The target is a bacterial tetratricopeptide repeat protein: MKEGDSAFEKDFFNSALKHYEYAEDLIPNPHTDWEIALHVYVALGDCYFNLENYESANYCYNRALLCPDGIGCGYVWLGLGESLYELNRLEEAKDALMRAYILEGEDIFEDEKYFDIIKEVI

The starting antibody Fv, with its heavy (H:) and light (L:) chains each numbered sequentially, is: VH: QVQLVQSGAEVKKPGASVKVSCKAFGYTFTKYLIHWVRQAPGQGLEWVGWIWANNGNTNYAQKFQGRVTMTRDTSISTAYMELSRLRSDDTAVYYCARLDKLHWKLDIWGQGTMVTVSS VL: DIQMTQSPSSVSASVGDRVTIACRASESINNFLNWYQQRPGKAPQLLIYAASNLQSGVPSRFSGSGSGTDFTLTINSLQPEDFATYYCQQTYFLPYTFGGGTKLEIK

Computed backbone of the complex, before any changes:
Amino acid sequence: MKEGDSAFEKDFFNSALKHYEYAEDLIPNPHTDWEIALHVYVALGDCYFNLENYESANYCYNRALLCPDGIGCGYVWLGLGESLYELNRLEEAKDALMRAYILEGEDIFEDEKYFDIIKEVI
Amino acid sequence: QVQLVQSGAEVKKPGASVKVSCKAFGYTFTKYLIHWVRQAPGQGLEWVGWIWANNGNTNYAQKFQGRVTMTRDTSISTAYMELSRLRSDDTAVYYCARLDKLHWKLDIWGQGTMVTVSS
Amino acid sequence: DIQMTQSPSSVSASVGDRVTIACRASESINNFLNWYQQRPGKAPQLLIYAASNLQSGVPSRFSGSGSGTDFTLTINSLQPEDFATYYCQQTYFLPYTFGGGTKLEIK
């Protein structure tokens, strides 16, 4: 039952990944100069994160930070911080998650474990 | 106009404490972080820490842990940095600066407070 | 801590010259690199944020470039008021360390 649900979710995210990679290819170079790229890199990051490819998720969220207004987007910092947490880069994760909290507050945190690591410094 | 105005110069003996104030004008104090940066005579800039004016949360550079305390009083829009157990190498100009959290930049700086530690 | 290395430590130049100042991070900081100008006896002032974005009110002869570990501040057609010390600062990971500074002197 859980194994079947996980396989379905992976197929979904793999299909979404191909869609957003195509969208990325349509953006003029340098990709990160364009406002639309922020949405594309967040979507790619989310896909990789759900596929448990945290290294690729980290890369995509870092690309999102390069986009116009990306550094002011709390969701980007949340995704980056969650990816860093899963990569066991905990001090970097705390900084990113703190920025997400400063920008959007506690409600942006859906999984308690990511908020828990910044509780000691908030 | 937007500005940060710091307290005046201090002369202290080794072992004493100093408390520098930083009063904010022209903006909503609680919406920003205040960073503290120091500069020894003839030297570069050194980050000391920050305080979030909203809730008083702080983060200090490891070098200053245990000796620095940052506080604020939101009723008078003022941040404070206190440095204890002073030694001669704490002689520096201490700056406060406002952090713009949307671009993570120190866009407004106080004029600086000279703290001299000598026997 | 992330170490920020500026080069050169000082440079002599004439009004009208083009000057470049380098800043290198000990590990990738994405584009979280700010540049500040400090005139003698004055507080620092923000010039560039996020590696390449010009702060409001800063003359267009200033520009920044780079990402990852290698960053450059460029000043085109130096003016008398540009003779100052320039600092980079990384804001990617705590503590938010500064470079050692580059003193720009009149030739």
């Amino acid at each position: 039952m859980k194994e079947g649900d996980s396989a379905f979710e992976k197929d979904f995210f793999n299909s979404a990944l191909k869609h957003y990679e195509y969208a990325e290819d349509l953006i003029p170079n340098p990709h990160t100069d364009w406002e639309i790229a922020l949405h594309v890199y967040v979507a790619l990051g989310d896909c990789y994160f759900n596929l448990e490819n945290y290294e690729s998720a980290n890369y995509c969220y870092n690309r999102a930070l390069l986009c116009p207004d990306g550094i002011g987007c709390g969701y980007v910092w949340l995704g980056l911080g969650e990816s860093l947490y899963e990569l066991n880069r905990l001090e970097e994760a705390k900084d990113a998650l703190m920025r997400a909290y400063i920008l959007e507050g506690e409600d942006i945190f859906e999984d308690e474990k990511y908020f828990d690591i910044i509780k000691e410094v908030i | 106009q937007v500005q940060l105005v710091q307290s005046g110069a201090e002369v202290k003996k080794p072992g004493a404490s100093v408390k520098v104030s930083c009063k904010a004008f022209g903006y909503t104090f609680t919406k920003y972080l205040i960073h503290w940066v120091r500069q020894a005579p003839g030297q570069g800039l050194e980050w000391v820490g920050w305080i979030w004016a909203n809730n008083g949360n702080t983060n200090y550079a490891q070098k200053f842990q245990g000796r620095v305390t940052m506080t604020r009083d939101t009723s008078i829009s003022t941040a404070y940095m206190e440095l204890s157990r002073l030694r001669s190498d704490d002689t520096a100009v201490y700056y406060c600066a406002r952090l713009d959290k949307l671009h993570w930049k120190l866009d407004i700086w106080g004029q600086g407070t000279m703290v001299t530690v000598s026997s | 801590d992330i170490q920020m290395t500026q080069s050169p430590s000082s440079v002599s130049a004439s009004v009208g010259d083009r000057v470049t100042i380098a800043c290198r991070a000990s590990e990738s900081i994405n584009n979280f690199l700010n540049w500040y100008q400090q005139r003698p006896g004055k507080a620092p002032q923000l010039l560039i944020y996020a590696a390449s974005n010009l702060q409001s009110g800063v003359p267009s002869r200033f520009s920044g470039s780079g990402s990852g570990t290698d960053f450059t501040l460029t000043i085109n057609s130096l003016q008398p008021e540009d003779f100052a010390t320039y600092y980079c600062q990384q804001t990617y990971f705590l503590p938010y360390t500064f470079g050692g500074g580059t003193k720009l002197e009149i030739k």

Every structure and binding outcome here comes from computation, not experiment.

What is the expected effect of H:H103N on binding? It is expected to diminish it. H:His103, in CDR-H3, only grazes the target's Ile71, yet with the smaller asparagine the antibody has no reliably modelled position on the target. So slight a contact doesn't explain the loss.

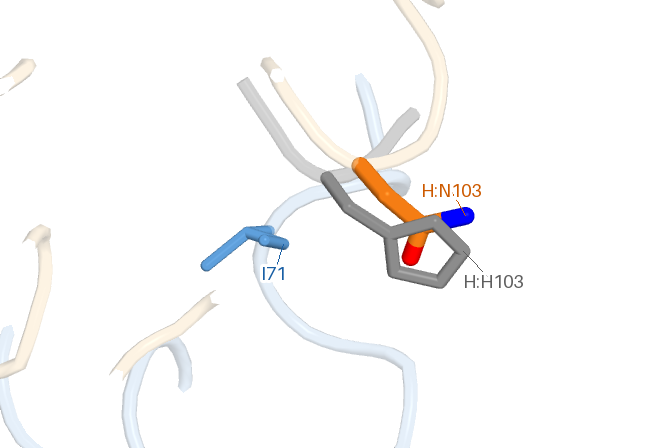
H:H103N beside target Ile71, with the old side chain in gray, the new one in orange and the target in blue. These views use one predicted model apiece and draw its polar contacts as dashes; the text counts only contacts that most of the models share.

How does H:W104Q change binding? It sharply erodes predicted binding. H:Trp104 in CDR-H3 rests against the target's Arg99, and the glutamine variant has no dependable pose. A broad aromatic ring is a good partner for arginine's flat, charged end, and a flexible amide is probably a poor substitute.

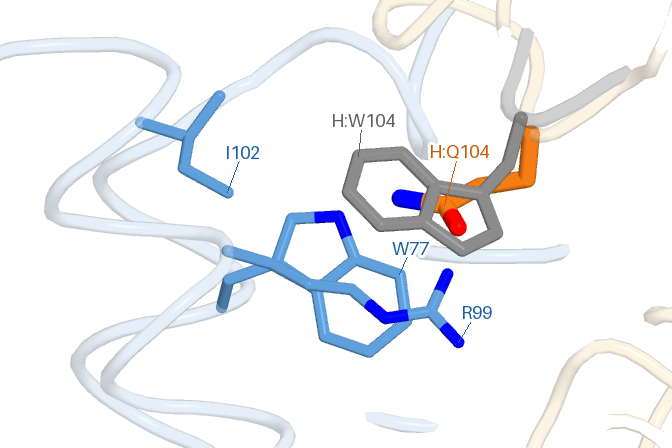
H:W104Q laid onto the baseline pose, with target Trp77, Arg99 and Ile102.

Would you keep H:K101L or drop it? Drop it; predicted binding suffers badly. H:Lys101 in CDR-H3 lies against the target's Ile102 and Leu103 and hydrogen-bonds to the backbone of Ile102. Leucine offers nonpolar surface but no side-chain donor for that bond, which may be why the variant cannot be placed with confidence.

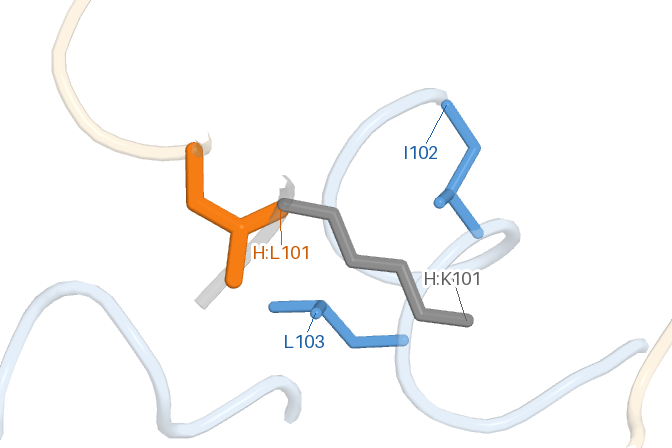
H:K101L with target Ile102 and Leu103.

Is pairing H:L33T with L:L94Q likely to harm binding? Yes, the predicted harm is large. In the baseline, H:Leu33 in CDR-H1 touches the target's Ile102, while L:Leu94 in CDR-L3 touches its Asp95 and bonds to it through the backbone. Both leucines become polar and the pose becomes uncertain, but neither mutation can be blamed alone.

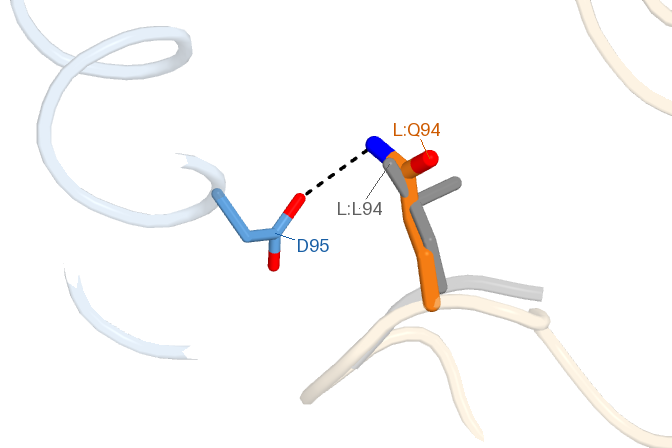
L:L94Q with target Asp95.

What does L:F93W do to binding? It weakens it in the prediction. L:Phe93 in CDR-L3 sits against the target's Glu91, Glu92 and Asp95. The larger tryptophan may not fit along this acidic stretch, though there is no trustworthy pose in which to check.

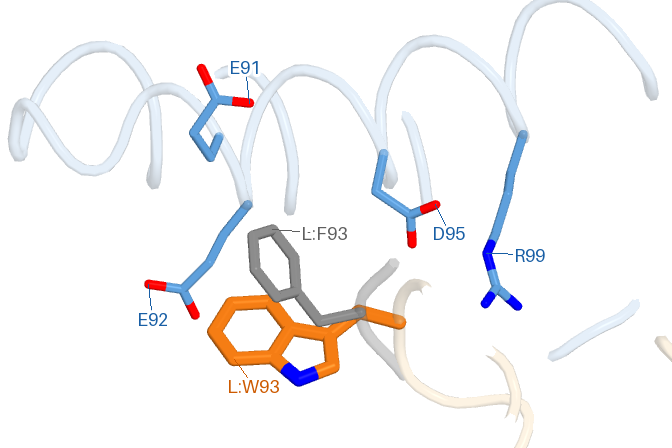
L:F93W with target Glu91, Glu92, Asp95 and Arg99.

What should we expect from H:K101L and H:H103N together? Binding is expected to fall steeply. The variant gives up both the lysine that bonds to the target's Ile102 backbone and the histidine near its Ile71, and no clear binding mode emerges. Each mutation is unfavorable alone, and combining them brings no rescue.

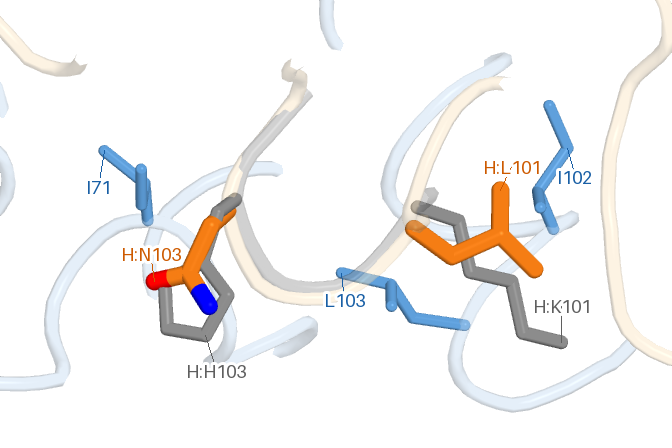
H:K101L and H:H103N with target Ile71, Ile102 and Leu103.

How does binding respond to H:L33D? Modelled binding erodes severely, leaving the pose unresolved. H:Leu33 gives the target's Ile102 a hydrophobic neighbor. Aspartate would put a charge against that side chain, probably shedding water with nothing to compensate for the cost.

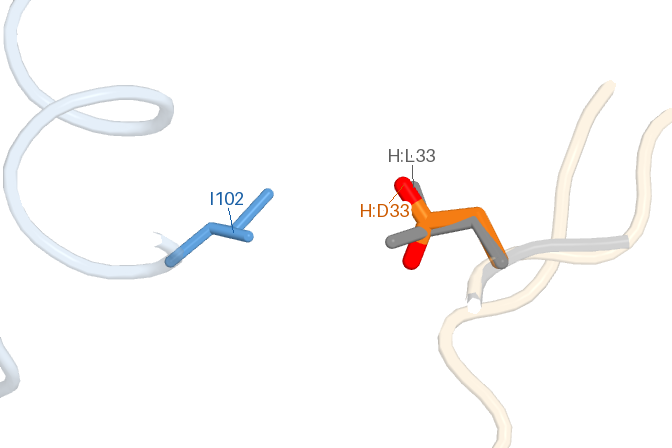
H:L33D laid onto the baseline pose, with target Ile102.

Is a variant with H:L102Y and H:W104F worth keeping? No; computed binding suffers greatly. In CDR-H3, H:Leu102 only brushes the target's Ile71, Gly72 and Leu103, while H:Trp104 leans on its Arg99. One side chain grows as the other shrinks, and this variant, which has no reliable pose, cannot separate their effects.

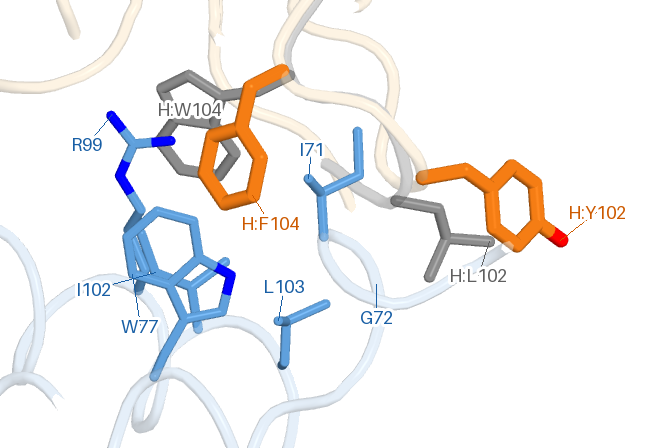
H:L102Y and H:W104F laid onto the baseline pose, with target Ile71, Gly72, Trp77, Arg99, Ile102 and Leu103.

Is L:Y92R likely to hurt? No, it is predicted to be about neutral, and the baseline stays as it is. L:Tyr92 in CDR-L3 hydrogen-bonds to the target's Arg99 through its backbone, and arginine does the same, which may explain the tolerance.

Elsewhere, gains and losses seem to cancel. H:Trp104 gains a bond to the target's Ile71 backbone, and L:Glu27 no longer sits near the like charge of target Glu92. However, L:Leu94 and L:Tyr96 both lose their bonds to target Asp95.

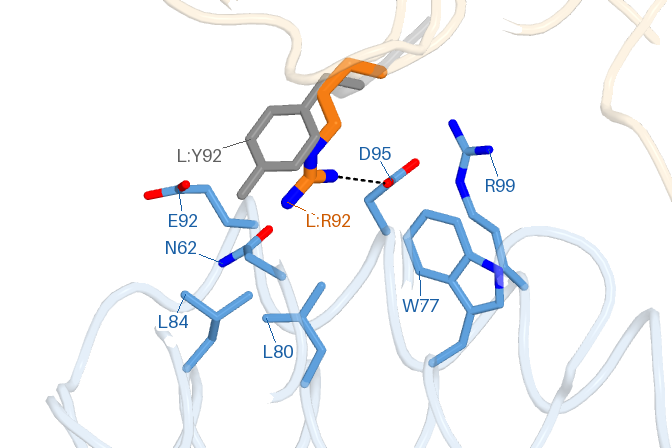
L:Y92R with target residues including Asn62, Glu92, Asp95 and Arg99.

What do H:N57V and H:L102Y do together? They strengthen predicted binding, and this variant becomes the baseline. In CDR-H2, H:Val57 keeps the asparagine's contact with the target's Ile122 and adds its Met98, both natural partners for a nonpolar side chain. H:Tyr102 settles against target Gly72 and Leu103, which leucine only skims, and forms a backbone-to-backbone hydrogen bond with Gly72.

Either mutation could supply the gain. Since tyrosine is accommodated here, H:W104F looks the likelier cause of the earlier pair's loss.

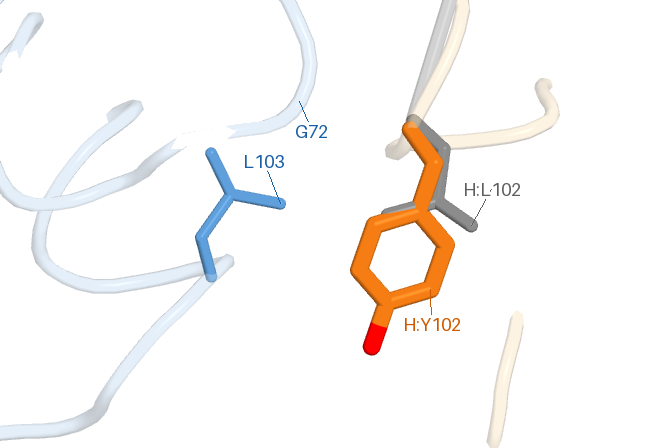
H:L102Y with target Gly72 and Leu103.

What is the expected effect of H:Y102F with L:F32W? The pair is expected to diminish binding. H:Phe102 retains the tyrosine's contacts, and L:Trp32 in CDR-L1 meets the target's Leu65, Ile71 and Trp77 just as phenylalanine does. The differences lie elsewhere: L:Phe93 picks up target Glu91, but L:Tyr92 loses the baseline's hydrogen bonds to target Asn62 and Arg99. A bulkier ring may disturb the neighboring loop, though neither mutation is tested alone.

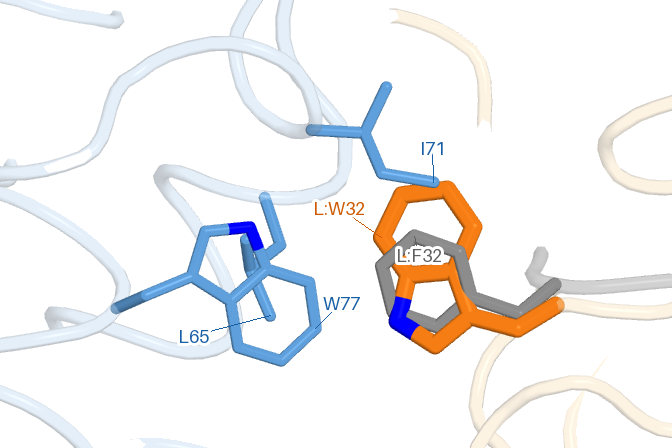
L:F32W with target Leu65, Ile71 and Trp77.

How does L:Y96P change binding? It erodes predicted binding heavily. In the baseline, L:Tyr96 in CDR-L3 hydrogen-bonds to the target's Asp95 and Arg99. Proline has neither the reach nor the hydroxyl, and makes no lasting contact. H:Val57 also loses target Met98, and L:Phe93 loses target Asp95. New contacts from H:Trp104 to the target's Ile71 and Ile102 apparently cannot compensate.

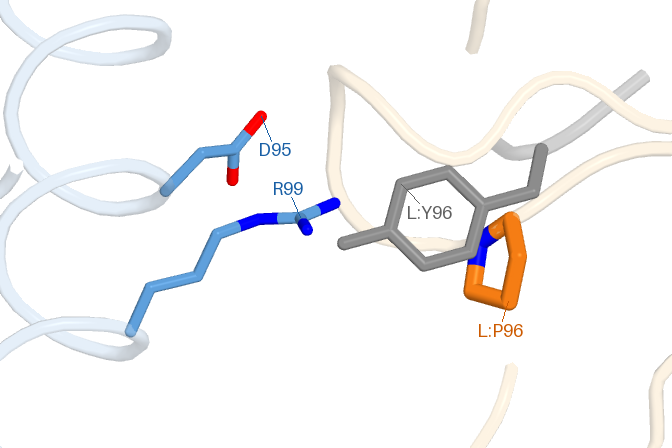
L:Y96P with target Asp95 and Arg99.

Would you keep H:Y102P or drop it? Drop it; modelled binding is far worse, with no convincing pose. H:Tyr102 lies against the target's Gly72 and Leu103 and shares a backbone bond with Gly72. Proline removes the aromatic ring and the backbone NH, and its rigidity may bend CDR-H3 out of shape.

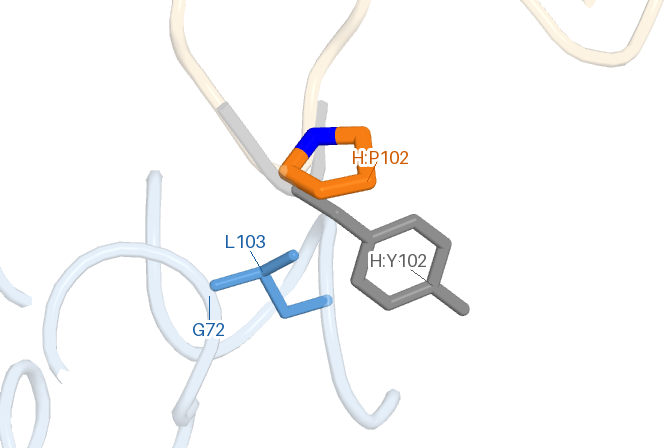
H:Y102P with target Gly72 and Leu103.

Are H:L33F and L:F32Y together likely to be harmful? Yes, very much so in the prediction, and the pose is uncertain. H:Leu33 meets the target's Ile102, and L:Phe32 covers its Leu65, Ile71 and Trp77. Extra bulk at the first site or a hydroxyl in the nonpolar patch at the second could be responsible.

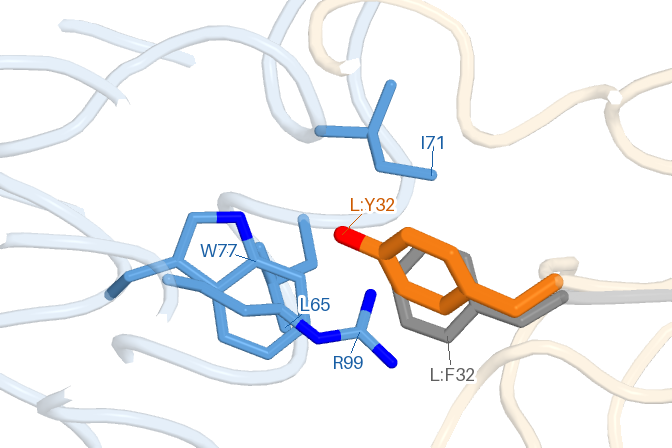
L:F32Y laid onto the baseline pose, with target Leu65, Ile71, Trp77 and Arg99.

What does L:N30W do to binding? It strengthens computed binding and joins the baseline. L:Asn30 in CDR-L1 touches the target's Leu66 and hydrogen-bonds to both the side chain and backbone of its Asn62. Tryptophan gives up the backbone bond but keeps the other, and spreads across target Tyr59, Asn62 and Leu66. Covering more of this helical surface probably outweighs the lost bond.

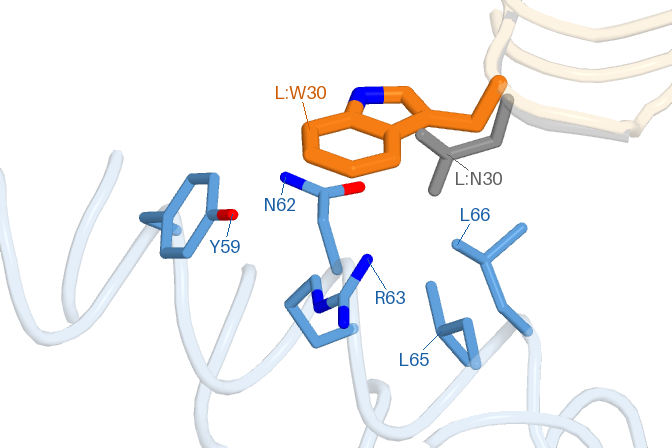
L:N30W with target Tyr59, Asn62, Arg63, Leu65 and Leu66.

What should we expect from L:L94G? It is expected to enhance binding, and it is carried forward. Glycine loses the leucine's packing against the target's Asp95 but preserves the backbone hydrogen bond to it. Elsewhere, H:Tyr102 loses its bond to target Gly72, so the contacts don't explain the gain. Perhaps glycine lets CDR-L3 relax, or spares a charged residue a greasy neighbor.

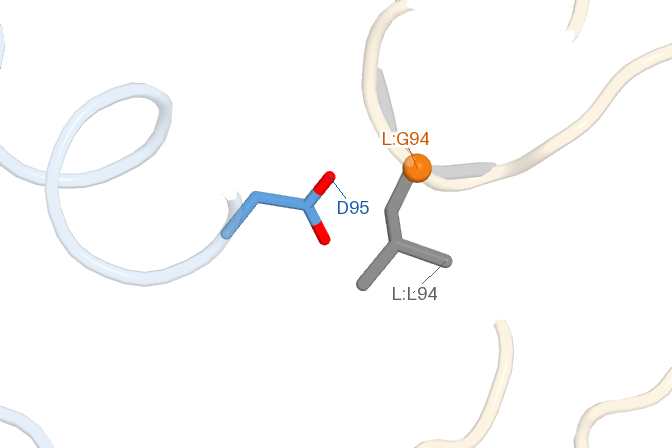
L:L94G with target Asp95.

How do H:W52K and H:W104Q change binding? They erode predicted binding drastically, and no credible pose remains. H:Trp52 in CDR-H2 rests on the target's Tyr101 and Ile102, and H:Trp104 on its Arg99. Both rings give way to flexible polar side chains. H:W104Q is already very costly alone, so the lysine's share is unknown.

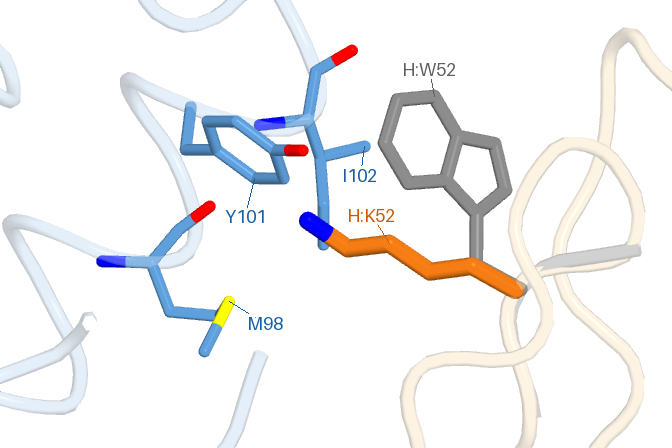
H:W52K laid onto the baseline pose, with target Met98, Tyr101 and Ile102.

The top-ranked variant combines H:N57V, H:L102Y, L:N30W and L:L94G. Its interface is modelled with confidence, and its predicted binding is far better than the starting design's.

Its sequence is: VH: QVQLVQSGAEVKKPGASVKVSCKAFGYTFTKYLIHWVRQAPGQGLEWVGWIWANNGVTNYAQKFQGRVTMTRDTSISTAYMELSRLRSDDTAVYYCARLDKYHWKLDIWGQGTMVTVSS VL: DIQMTQSPSSVSASVGDRVTIACRASESIWNFLNWYQQRPGKAPQLLIYAASNLQSGVPSRFSGSGSGTDFTLTINSLQPEDFATYYCQQTYFGPYTFGGGTKLEIK

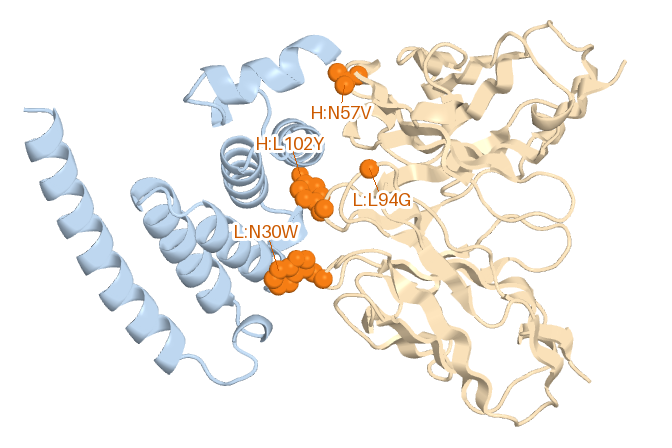
The final complex, with the target in pale blue, the binder in pale orange and side chains that differ from the start as orange spheres.

So what does this target want from a binder? Around its Met98, Tyr101, Ile102, Leu103 and Ile122, the predictions favor nonpolar and aromatic partners: H:Leu33, H:Trp50, H:Trp52, H:Val57 and H:Tyr102. The last two are supported as a pair, and H:Trp50 by its contacts alone. H:Lys101 adds a long side chain that both packs against this patch and bonds to its backbone.

At the target's Asp95 and Arg99, the predictions favor the large ring of H:Trp104, the hydroxyl-bearing L:Tyr96, and backbone hydrogen bonds from L:Thr91, L:Tyr92 and L:Gly94. Backbone contacts leave some freedom: arginine can replace L:Tyr92, and glycine outranks leucine at L:94. On the target's surface from Tyr59 to Ile71, the preference is for aromatic cover from L:Trp30 and L:Phe32.

The predictions disfavor aspartate at H:33, leucine at H:101, asparagine at H:103, glutamine at H:104, and proline at H:102 or L:96. Extra bulk needs care too, since tryptophan ranks below phenylalanine at L:93, and both variants that enlarge L:Phe32 fare worse, though each carries a second mutation. Overall, they favor larger side chains where these reach more of the target while preserving the hydrogen bonds to its Asp95, Arg99 and Ile102.